# Fitting a nanobody to a MarR family regulator

This site on a DNA-binding MarR family transcriptional regulator from Cellulomonas posed a mixed chemical problem. Small alanines lay among charged side chains, across helices and a strand edge, so a binder had to cover nonpolar surface without stranding the charges beside it.

Target sequence: MPTPSLASELRVAVGRASRRIRAERGEAGLPDNQFSVLLWIEKRGPLTPGQLAELERIQPPSMTRTVNCLAEDGLVSKAAHPTDGRAVVVSLTAAGKAEITETRRRRDTWLAVRLENLTADEQAHLAAATEILRRLADS

Starting nanobody: QLQLVESGGGLVQAGGSLRLSCTASGSTYGMGWFRQGPGKEREFVAYITIKGGRIYYADSVKGRFTISRDNAKNTLYLQMNSLKSEDTAVYYCAAHYAAGGLTEEVWGKGTRVTVSS

Here is the predicted structure of the unmutated complex.
Amino acid sequence: MPTPSLASELRVAVGRASRRIRAERGEAGLPDNQFSVLLWIEKRGPLTPGQLAELERIQPPSMTRTVNCLAEDGLVSKAAHPTDGRAVVVSLTAAGKAEITETRRRRDTWLAVRLENLTADEQAHLAAATEILRRLADS
Amino acid sequence: QLQLVESGGGLVQAGGSLRLSCTASGSTYGMGWFRQGPGKEREFVAYITIKGGRIYYADSVKGRFTISRDNAKNTLYLQMNSLKSEDTAVYYCAAHYAAGGLTEEVWGKGTRVTVSS
């Protein structure tokens, strides 16, 4: 039986770890697709629902419903578009920023507890791997 | 259009407690507290969403401050325990609410809290 390639094993391991980390949710318990909207706004600044729909690769009416749910949850705000009075721009509220921070904190805490169960050498290897993975993702 | 009225500020000794109140004139998506200390920028303290009752705190107050809301009275509370001199600030109530398909943000005039050593 052939030895699995590093590429194949890495893809599977990273995918499983990522999925498990994402299972840790913040105070609002947001579905991945709603949380992703908050992350886009954090990264890009205020966005229209149309721009968000393009980024998430979903239909505009579906994104409008997502934005409205997030607004009713108090996590985003809708303001008049500066140059198109019929359009809205979606921004994070203080609660939206706090939801992102809390989600990251819970995910980091989950991982930190598990890292403490590793040997010092294993932790050093993961630290080195983290830098390598960042370079691979940026290329 | 929405009005917010804060109360409960005052002078208190370090280690003491104080409770702030803020009453909204109508329904909101959420309400929270911000503060501005001498020579500092306004900073987030705590927030509670109305839907789901979700609560968020700044790290500097976590474990010492408790935010709560009486939904029937549209009133927000901030219980401040184990107060420190660095908690000295004007505390502002803020809210988000729906207006004409948009979300509006409104601020109260603030209530002063002074923590003496």

All structures were predicted and all binding outcomes inferred from them, with nothing measured. Numbering runs sequentially along each chain and follows no antibody scheme. A script made each design by mutating the best design so far, and only improvements were carried forward.

## 1. Tyrosine in place of Arg54

Engineered into the starting nanobody, tyrosine in place of Arg54 tightened predicted binding and was kept. The ring lay against target Glu27 and Ala28, as arginine had, but gave up the salt bridge to target Asp73. Binder Lys51 switched its own bridge from target Asp73 to Glu72, so either the ring or that rearrangement may have helped.

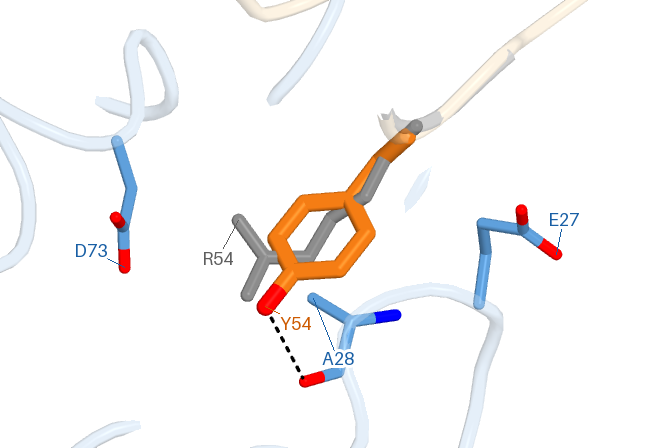
Tyrosine (orange) in place of Arg54 (gray), with target Glu27, Ala28 and Asp73 (blue). In every panel, a dashed line is a polar contact in that particular model; the description keeps to bonds found in a majority of the models.

## 2. Glutamate in place of His96

With glutamate in place of His96, the result was a large predicted loss. Histidine had rested against target Thr93, whereas the variant could not be placed reliably. An unpaired charge may have been unwelcome, but there were no dependable contacts to show it.

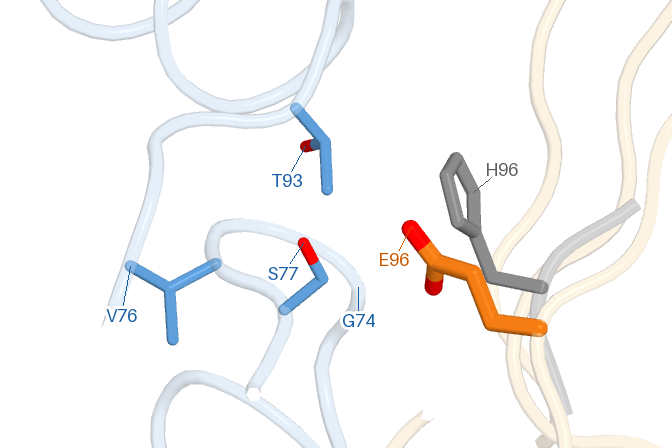
Glutamate in place of His96, near target Ser77 and Thr93.

## 3. Isoleucine in place of Tyr47, aspartate in place of Gly101

The design with isoleucine in place of Tyr47 and aspartate in place of Gly101 looked like a better binder in the prediction, and both mutations were kept. Isoleucine touched target Ala94 as well as Ala95. Aspartate retained glycine's backbone hydrogen bond to target Lys78 and added a salt bridge to it. Some packing was lost elsewhere, and neither mutation could be credited alone.

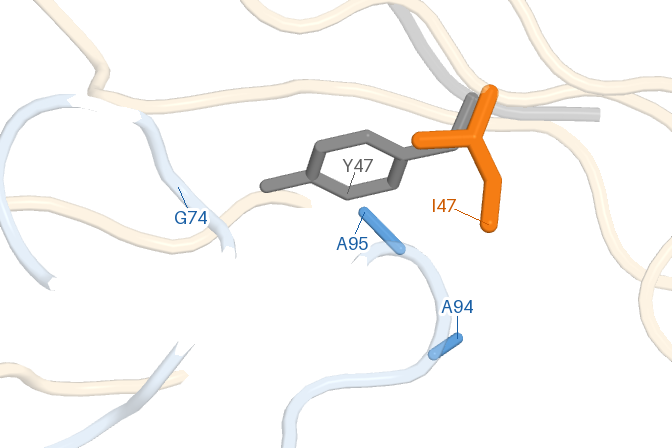
Isoleucine in place of Tyr47, near target Ala94 and Ala95.

## 4. Glutamate in place of His96

Introduced into this newer background, glutamate in place of His96 preserved predicted binding but was not kept. It leaned on target Thr93 just as histidine had. The earlier loss therefore seemed to depend on context, although the contacts did not reveal how.

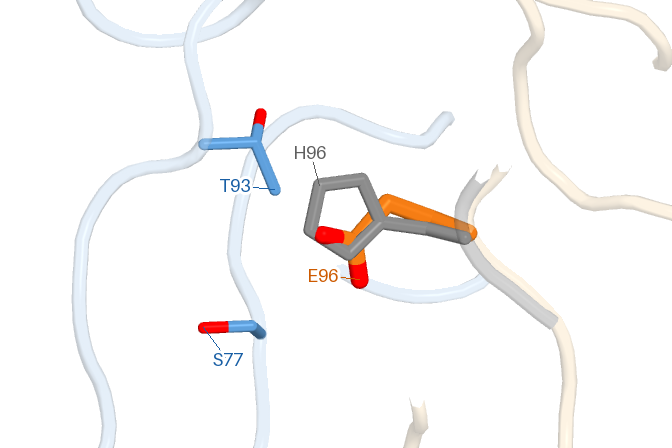
Glutamate in place of His96, with target Ser77 and Thr93.

## 5. Leucine in place of Ile55, phenylalanine in place of Thr103

Leucine in place of Ile55 with phenylalanine in place of Thr103 gave a predicted loss against the best design so far. Position 55 still only grazed target Glu27. Phenylalanine left target Ser77 for Ala71, Glu72 and Lys78, keeping the main-chain pairing with Lys78 but losing threonine's additional hydrogen bond to that backbone. Binder Asp101 also lost its salt bridge. The bulky ring was a plausible cause, though not an isolated one.

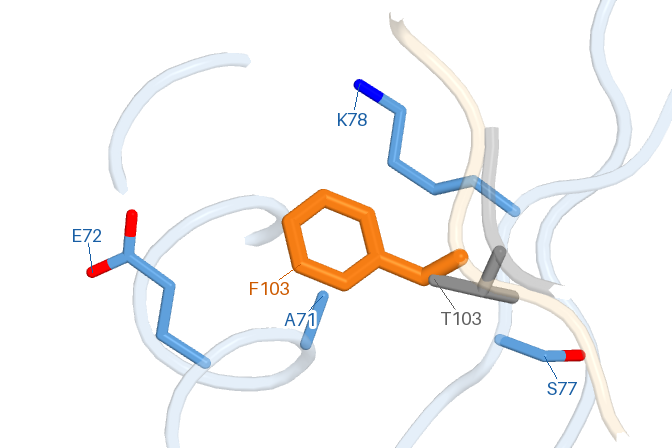
Phenylalanine in place of Thr103, with target Ala71, Glu72, Ser77 and Lys78.

## 6. Histidine in place of Tyr56

With histidine in place of Tyr56, the modelled nanobody looked like a far worse binder. Tyrosine had nestled among target Glu27, Ala95, Ala98 and Glu99, hydrogen bonding to the last. The smaller ring probably could not span that patch, though the variant's placement was too uncertain to tell.

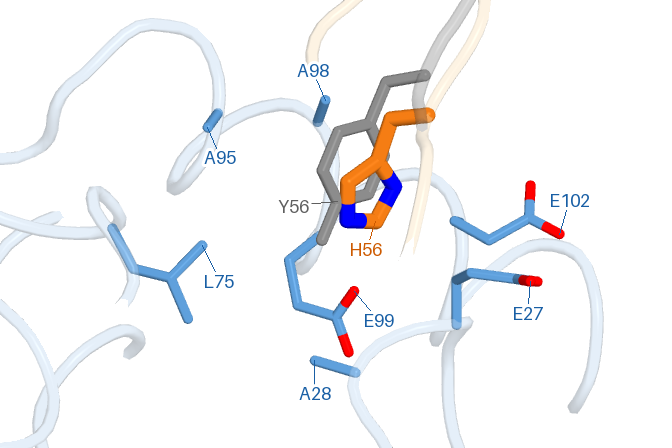
Histidine in place of Tyr56, near target Glu27, Ala95, Ala98 and Glu99.

## 7. Glutamine in place of Thr103

Glutamine in place of Thr103 loosened predicted binding. It kept the contact with target Ser77 and the main-chain pairing with target Lys78, but threonine's extra hydrogen bond disappeared, as did the backbone bond from binder Asp101. As with phenylalanine, this suggested that a short hydroxyl side chain suited the strand edge.

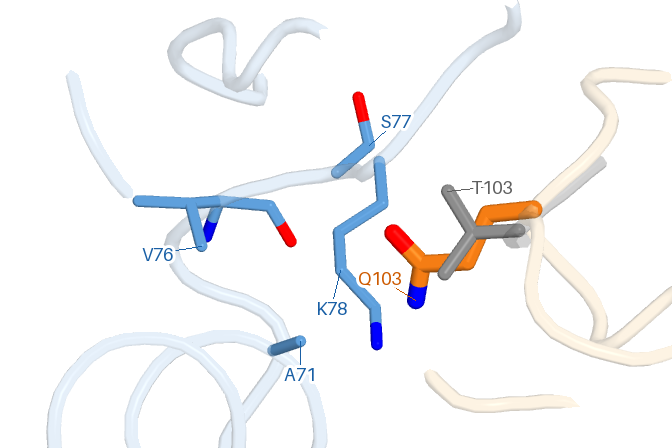
Glutamine in place of Thr103, near target Ser77 and Lys78.

## 8. Glutamate in place of Leu102

For glutamate in place of Leu102, the computed result was a large loss. Leucine had covered target Lys78, Ala79, Ala80 and Val88. Glutamate reached only the alanines, and binder Asp101 lost its salt bridge. A carboxylate was probably costly against methyl groups and next to another acid.

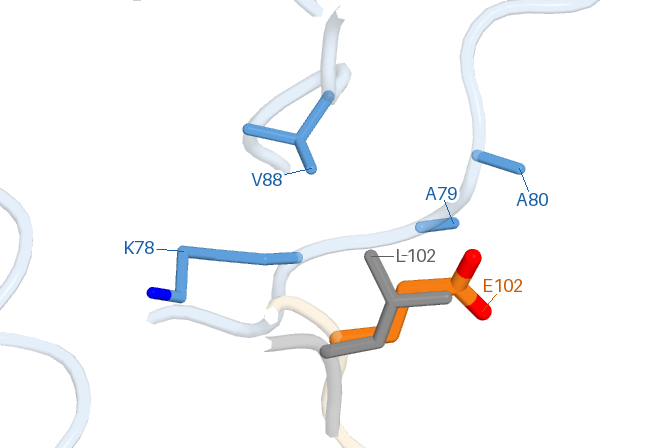
Glutamate in place of Leu102, with target Lys78, Ala79, Ala80 and Val88.

## 9. Asparagine in place of Thr49

The design with asparagine in place of Thr49 was predicted to be a far worse binder. Threonine had sat against target Asp73, which asparagine scarcely reached. Binder Tyr54 gained a hydrogen bond to that residue's backbone, but binder Tyr56 left target Ala95 and binder Asp101 lost its bridge, suggesting a wider disturbance.

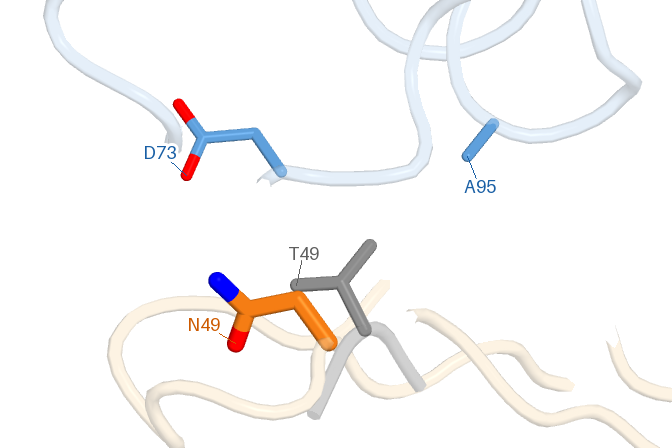
Asparagine in place of Thr49, with target Asp73 and Ala95.

## 10. Arginine in place of Tyr56

Arginine in place of Tyr56 greatly loosened predicted binding, leaving no trustworthy arrangement of the complex. A positive charge might have complemented target Glu27 and Glu99, but apparently could not replace tyrosine's fit over the neighbouring alanines.

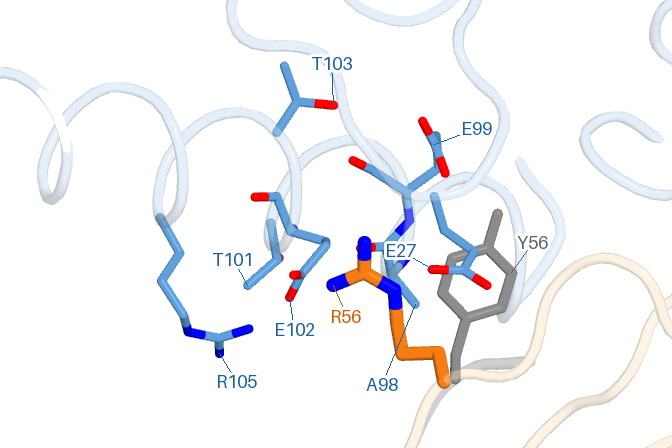
Arginine in place of Tyr56, with the variant laid onto the earlier design's pose, near target Glu27, Ala98 and Glu99.

## 11. Leucine in place of Tyr29, arginine in place of Gly52

Leucine in place of Tyr29 with arginine in place of Gly52 gave a predicted gain over the best design so far, and both were kept. Leucine held on to target Glu72 while releasing Ala71. Where glycine had made no lasting contact, arginine lay against target Asp73 and formed a salt bridge. Pairing that acid was an attractive explanation, but the mutations were not tested separately.

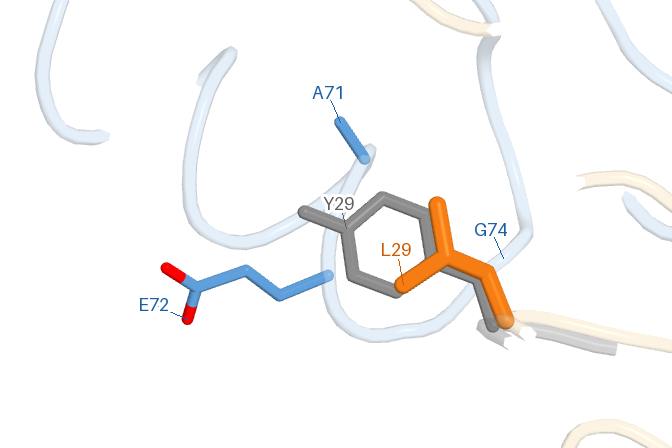
Leucine in place of Tyr29, with target Ala71, Glu72 and Gly74.

## 12. Leucine in place of Ile55, arginine in place of Tyr56

With leucine in place of Ile55 and arginine in place of Tyr56, the design looked far worse in predicted binding. Position 55 remained peripheral. Of tyrosine's partners, arginine kept only target Ala98, and the salt bridges from binder Lys62 and Asp101 to target Glu102 and Lys78 disappeared. The outcome matched that of arginine alone.

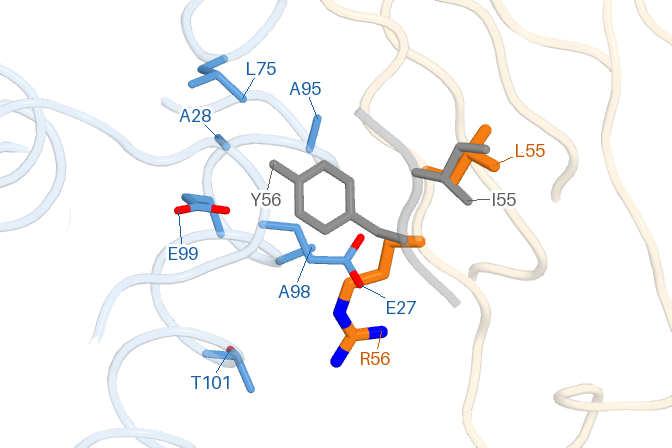
Arginine in place of Tyr56 and leucine in place of Ile55, near target Glu27, Ala98 and Glu99.

## 13. Arginine in place of Ile55, serine in place of Tyr56

Arginine in place of Ile55 with serine in place of Tyr56 sharply weakened predicted binding. Arginine found no stable partner, while serine merely brushed target Ala98. Binder Tyr54 picked up target Ala95 and the backbone of Glu99, which apparently did not make up for the missing ring.

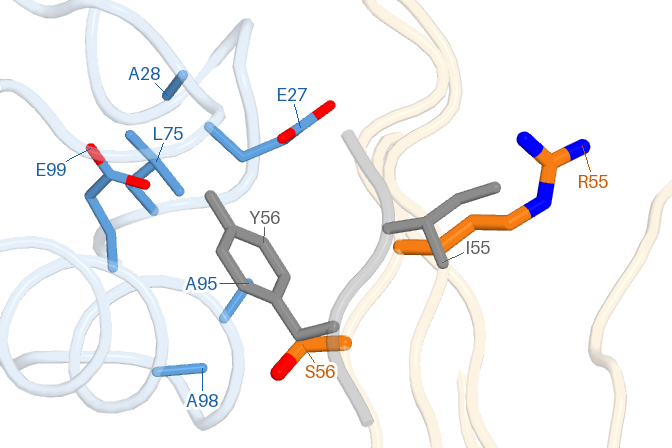
Serine in place of Tyr56 and arginine in place of Ile55, near target Ala95, Ala98 and Glu99.

## 14. Threonine in place of Ile47

Threonine in place of Ile47 gave predicted parity with the best design so far. It kept target Ala95 but let go of Ala94, which binder Phe44 then covered, perhaps compensating. Isoleucine stayed.

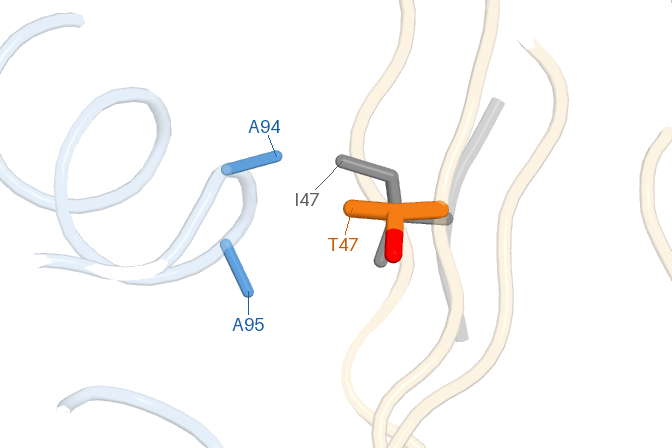
Threonine in place of Ile47, with target Ala94 and Ala95.

## 15. Valine in place of Leu29, glutamine in place of His96

With valine in place of Leu29 and glutamine in place of His96, the modelled binder looked neither better nor worse. Valine traded leucine's contact with target Glu72 for glancing ones there and nearby, and glutamine still met target Thr93. Both positions seemed tolerant, unless opposing effects cancelled.

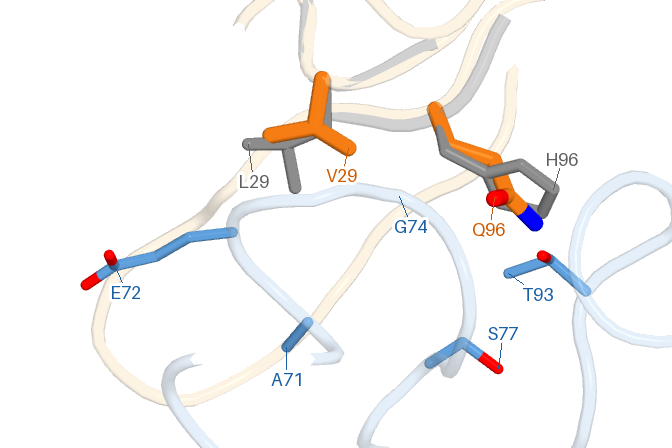
Valine in place of Leu29 and glutamine in place of His96, near target Glu72 and Thr93.

## 16. Phenylalanine in place of Tyr54, arginine in place of Leu102

Phenylalanine in place of Tyr54 with arginine in place of Leu102 preserved predicted binding. The ring added target Asp73 to its contacts. Arginine lost target Ala79, kept Ala80 and hydrogen bonded to the backbone of Gly85. That bond may have offset losses elsewhere, including the salt bridge from binder Asp101, which was evidently dispensable here.

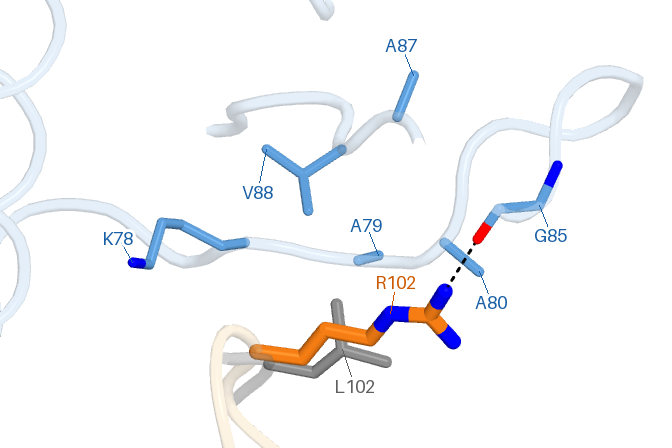
Arginine in place of Leu102, near target Ala79, Ala80 and Gly85.

## 17. Proline in place of Leu102

Proline in place of Leu102 brought a large predicted loss. It touched target Lys78 instead of Ala79 and Ala80. Binder Asp101 and Thr103 both lost their main-chain hydrogen bonds to that lysine, and the salt bridge went too. Proline's constrained backbone probably pulled the loop out of register.

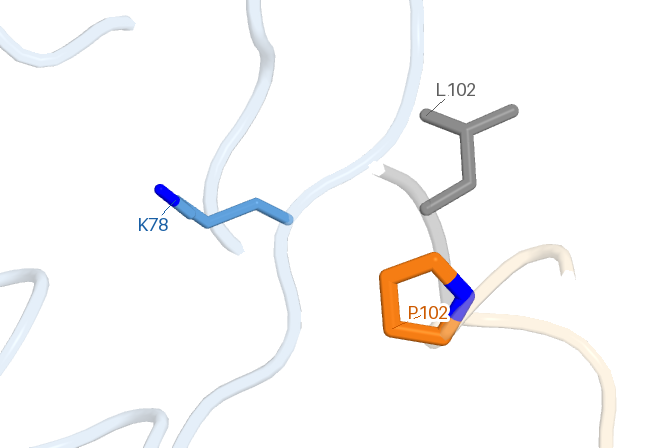
Proline in place of Leu102 beside target Lys78, with the old binder laid onto the new pose.

## 18. Phenylalanine in place of Tyr54

Alone, phenylalanine in place of Tyr54 looked neither better nor worse in predicted binding. It stayed against target Glu27 and Ala28 and took over the packing against target Asp73 from binder Arg52. The hydroxyl thus seemed unnecessary.

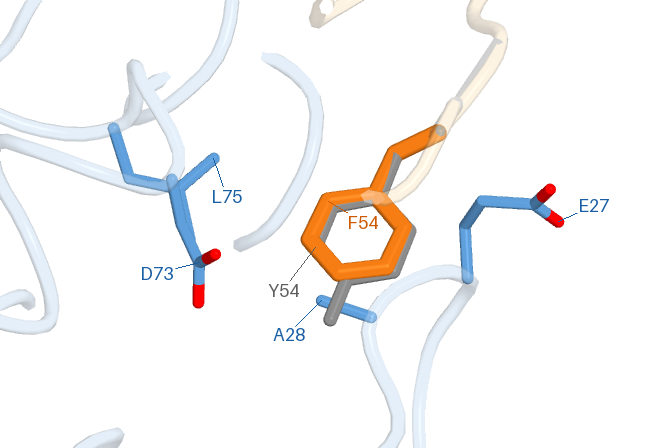
Phenylalanine in place of Tyr54, near target Glu27, Ala28 and Asp73.

## What this target wanted

The best design overall was design 11, carrying Leu29, Ile47, Arg52, Tyr54 and Asp101. It was predicted to bind far better than the start, with a confidently modelled interface.

Final nanobody: QLQLVESGGGLVQAGGSLRLSCTASGSTLGMGWFRQGPGKEREFVAIITIKRGYIYYADSVKGRFTISRDNAKNTLYLQMNSLKSEDTAVYYCAAHYAAGDLTEEVWGKGTRVTVSS

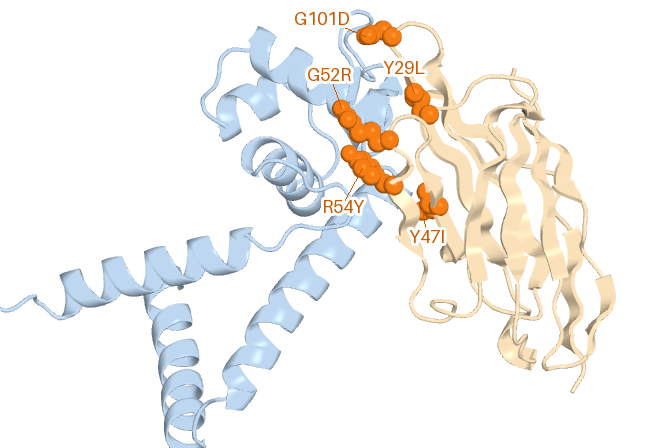
The final complex, with the target pale blue, the binder pale orange and side chains that differ from the start as orange spheres.

The predictions favored tyrosine at binder position 56, covering target Ala95 and Ala98 and hydrogen bonding to Glu99. They also favored a loop paired with the backbone of target Lys78, with threonine at binder position 103 and leucine, or possibly arginine, at 102. Around these, the better designs had an aromatic ring at 54, threonine at 49 and a branched side chain at 47, while binder Lys51, Arg52 and Asp101 met the opposite charges of target Glu72, Asp73 and Lys78.

The predictions argued against replacing binder Tyr56, enlarging Thr103, putting asparagine at 49, or placing glutamate or proline at 102.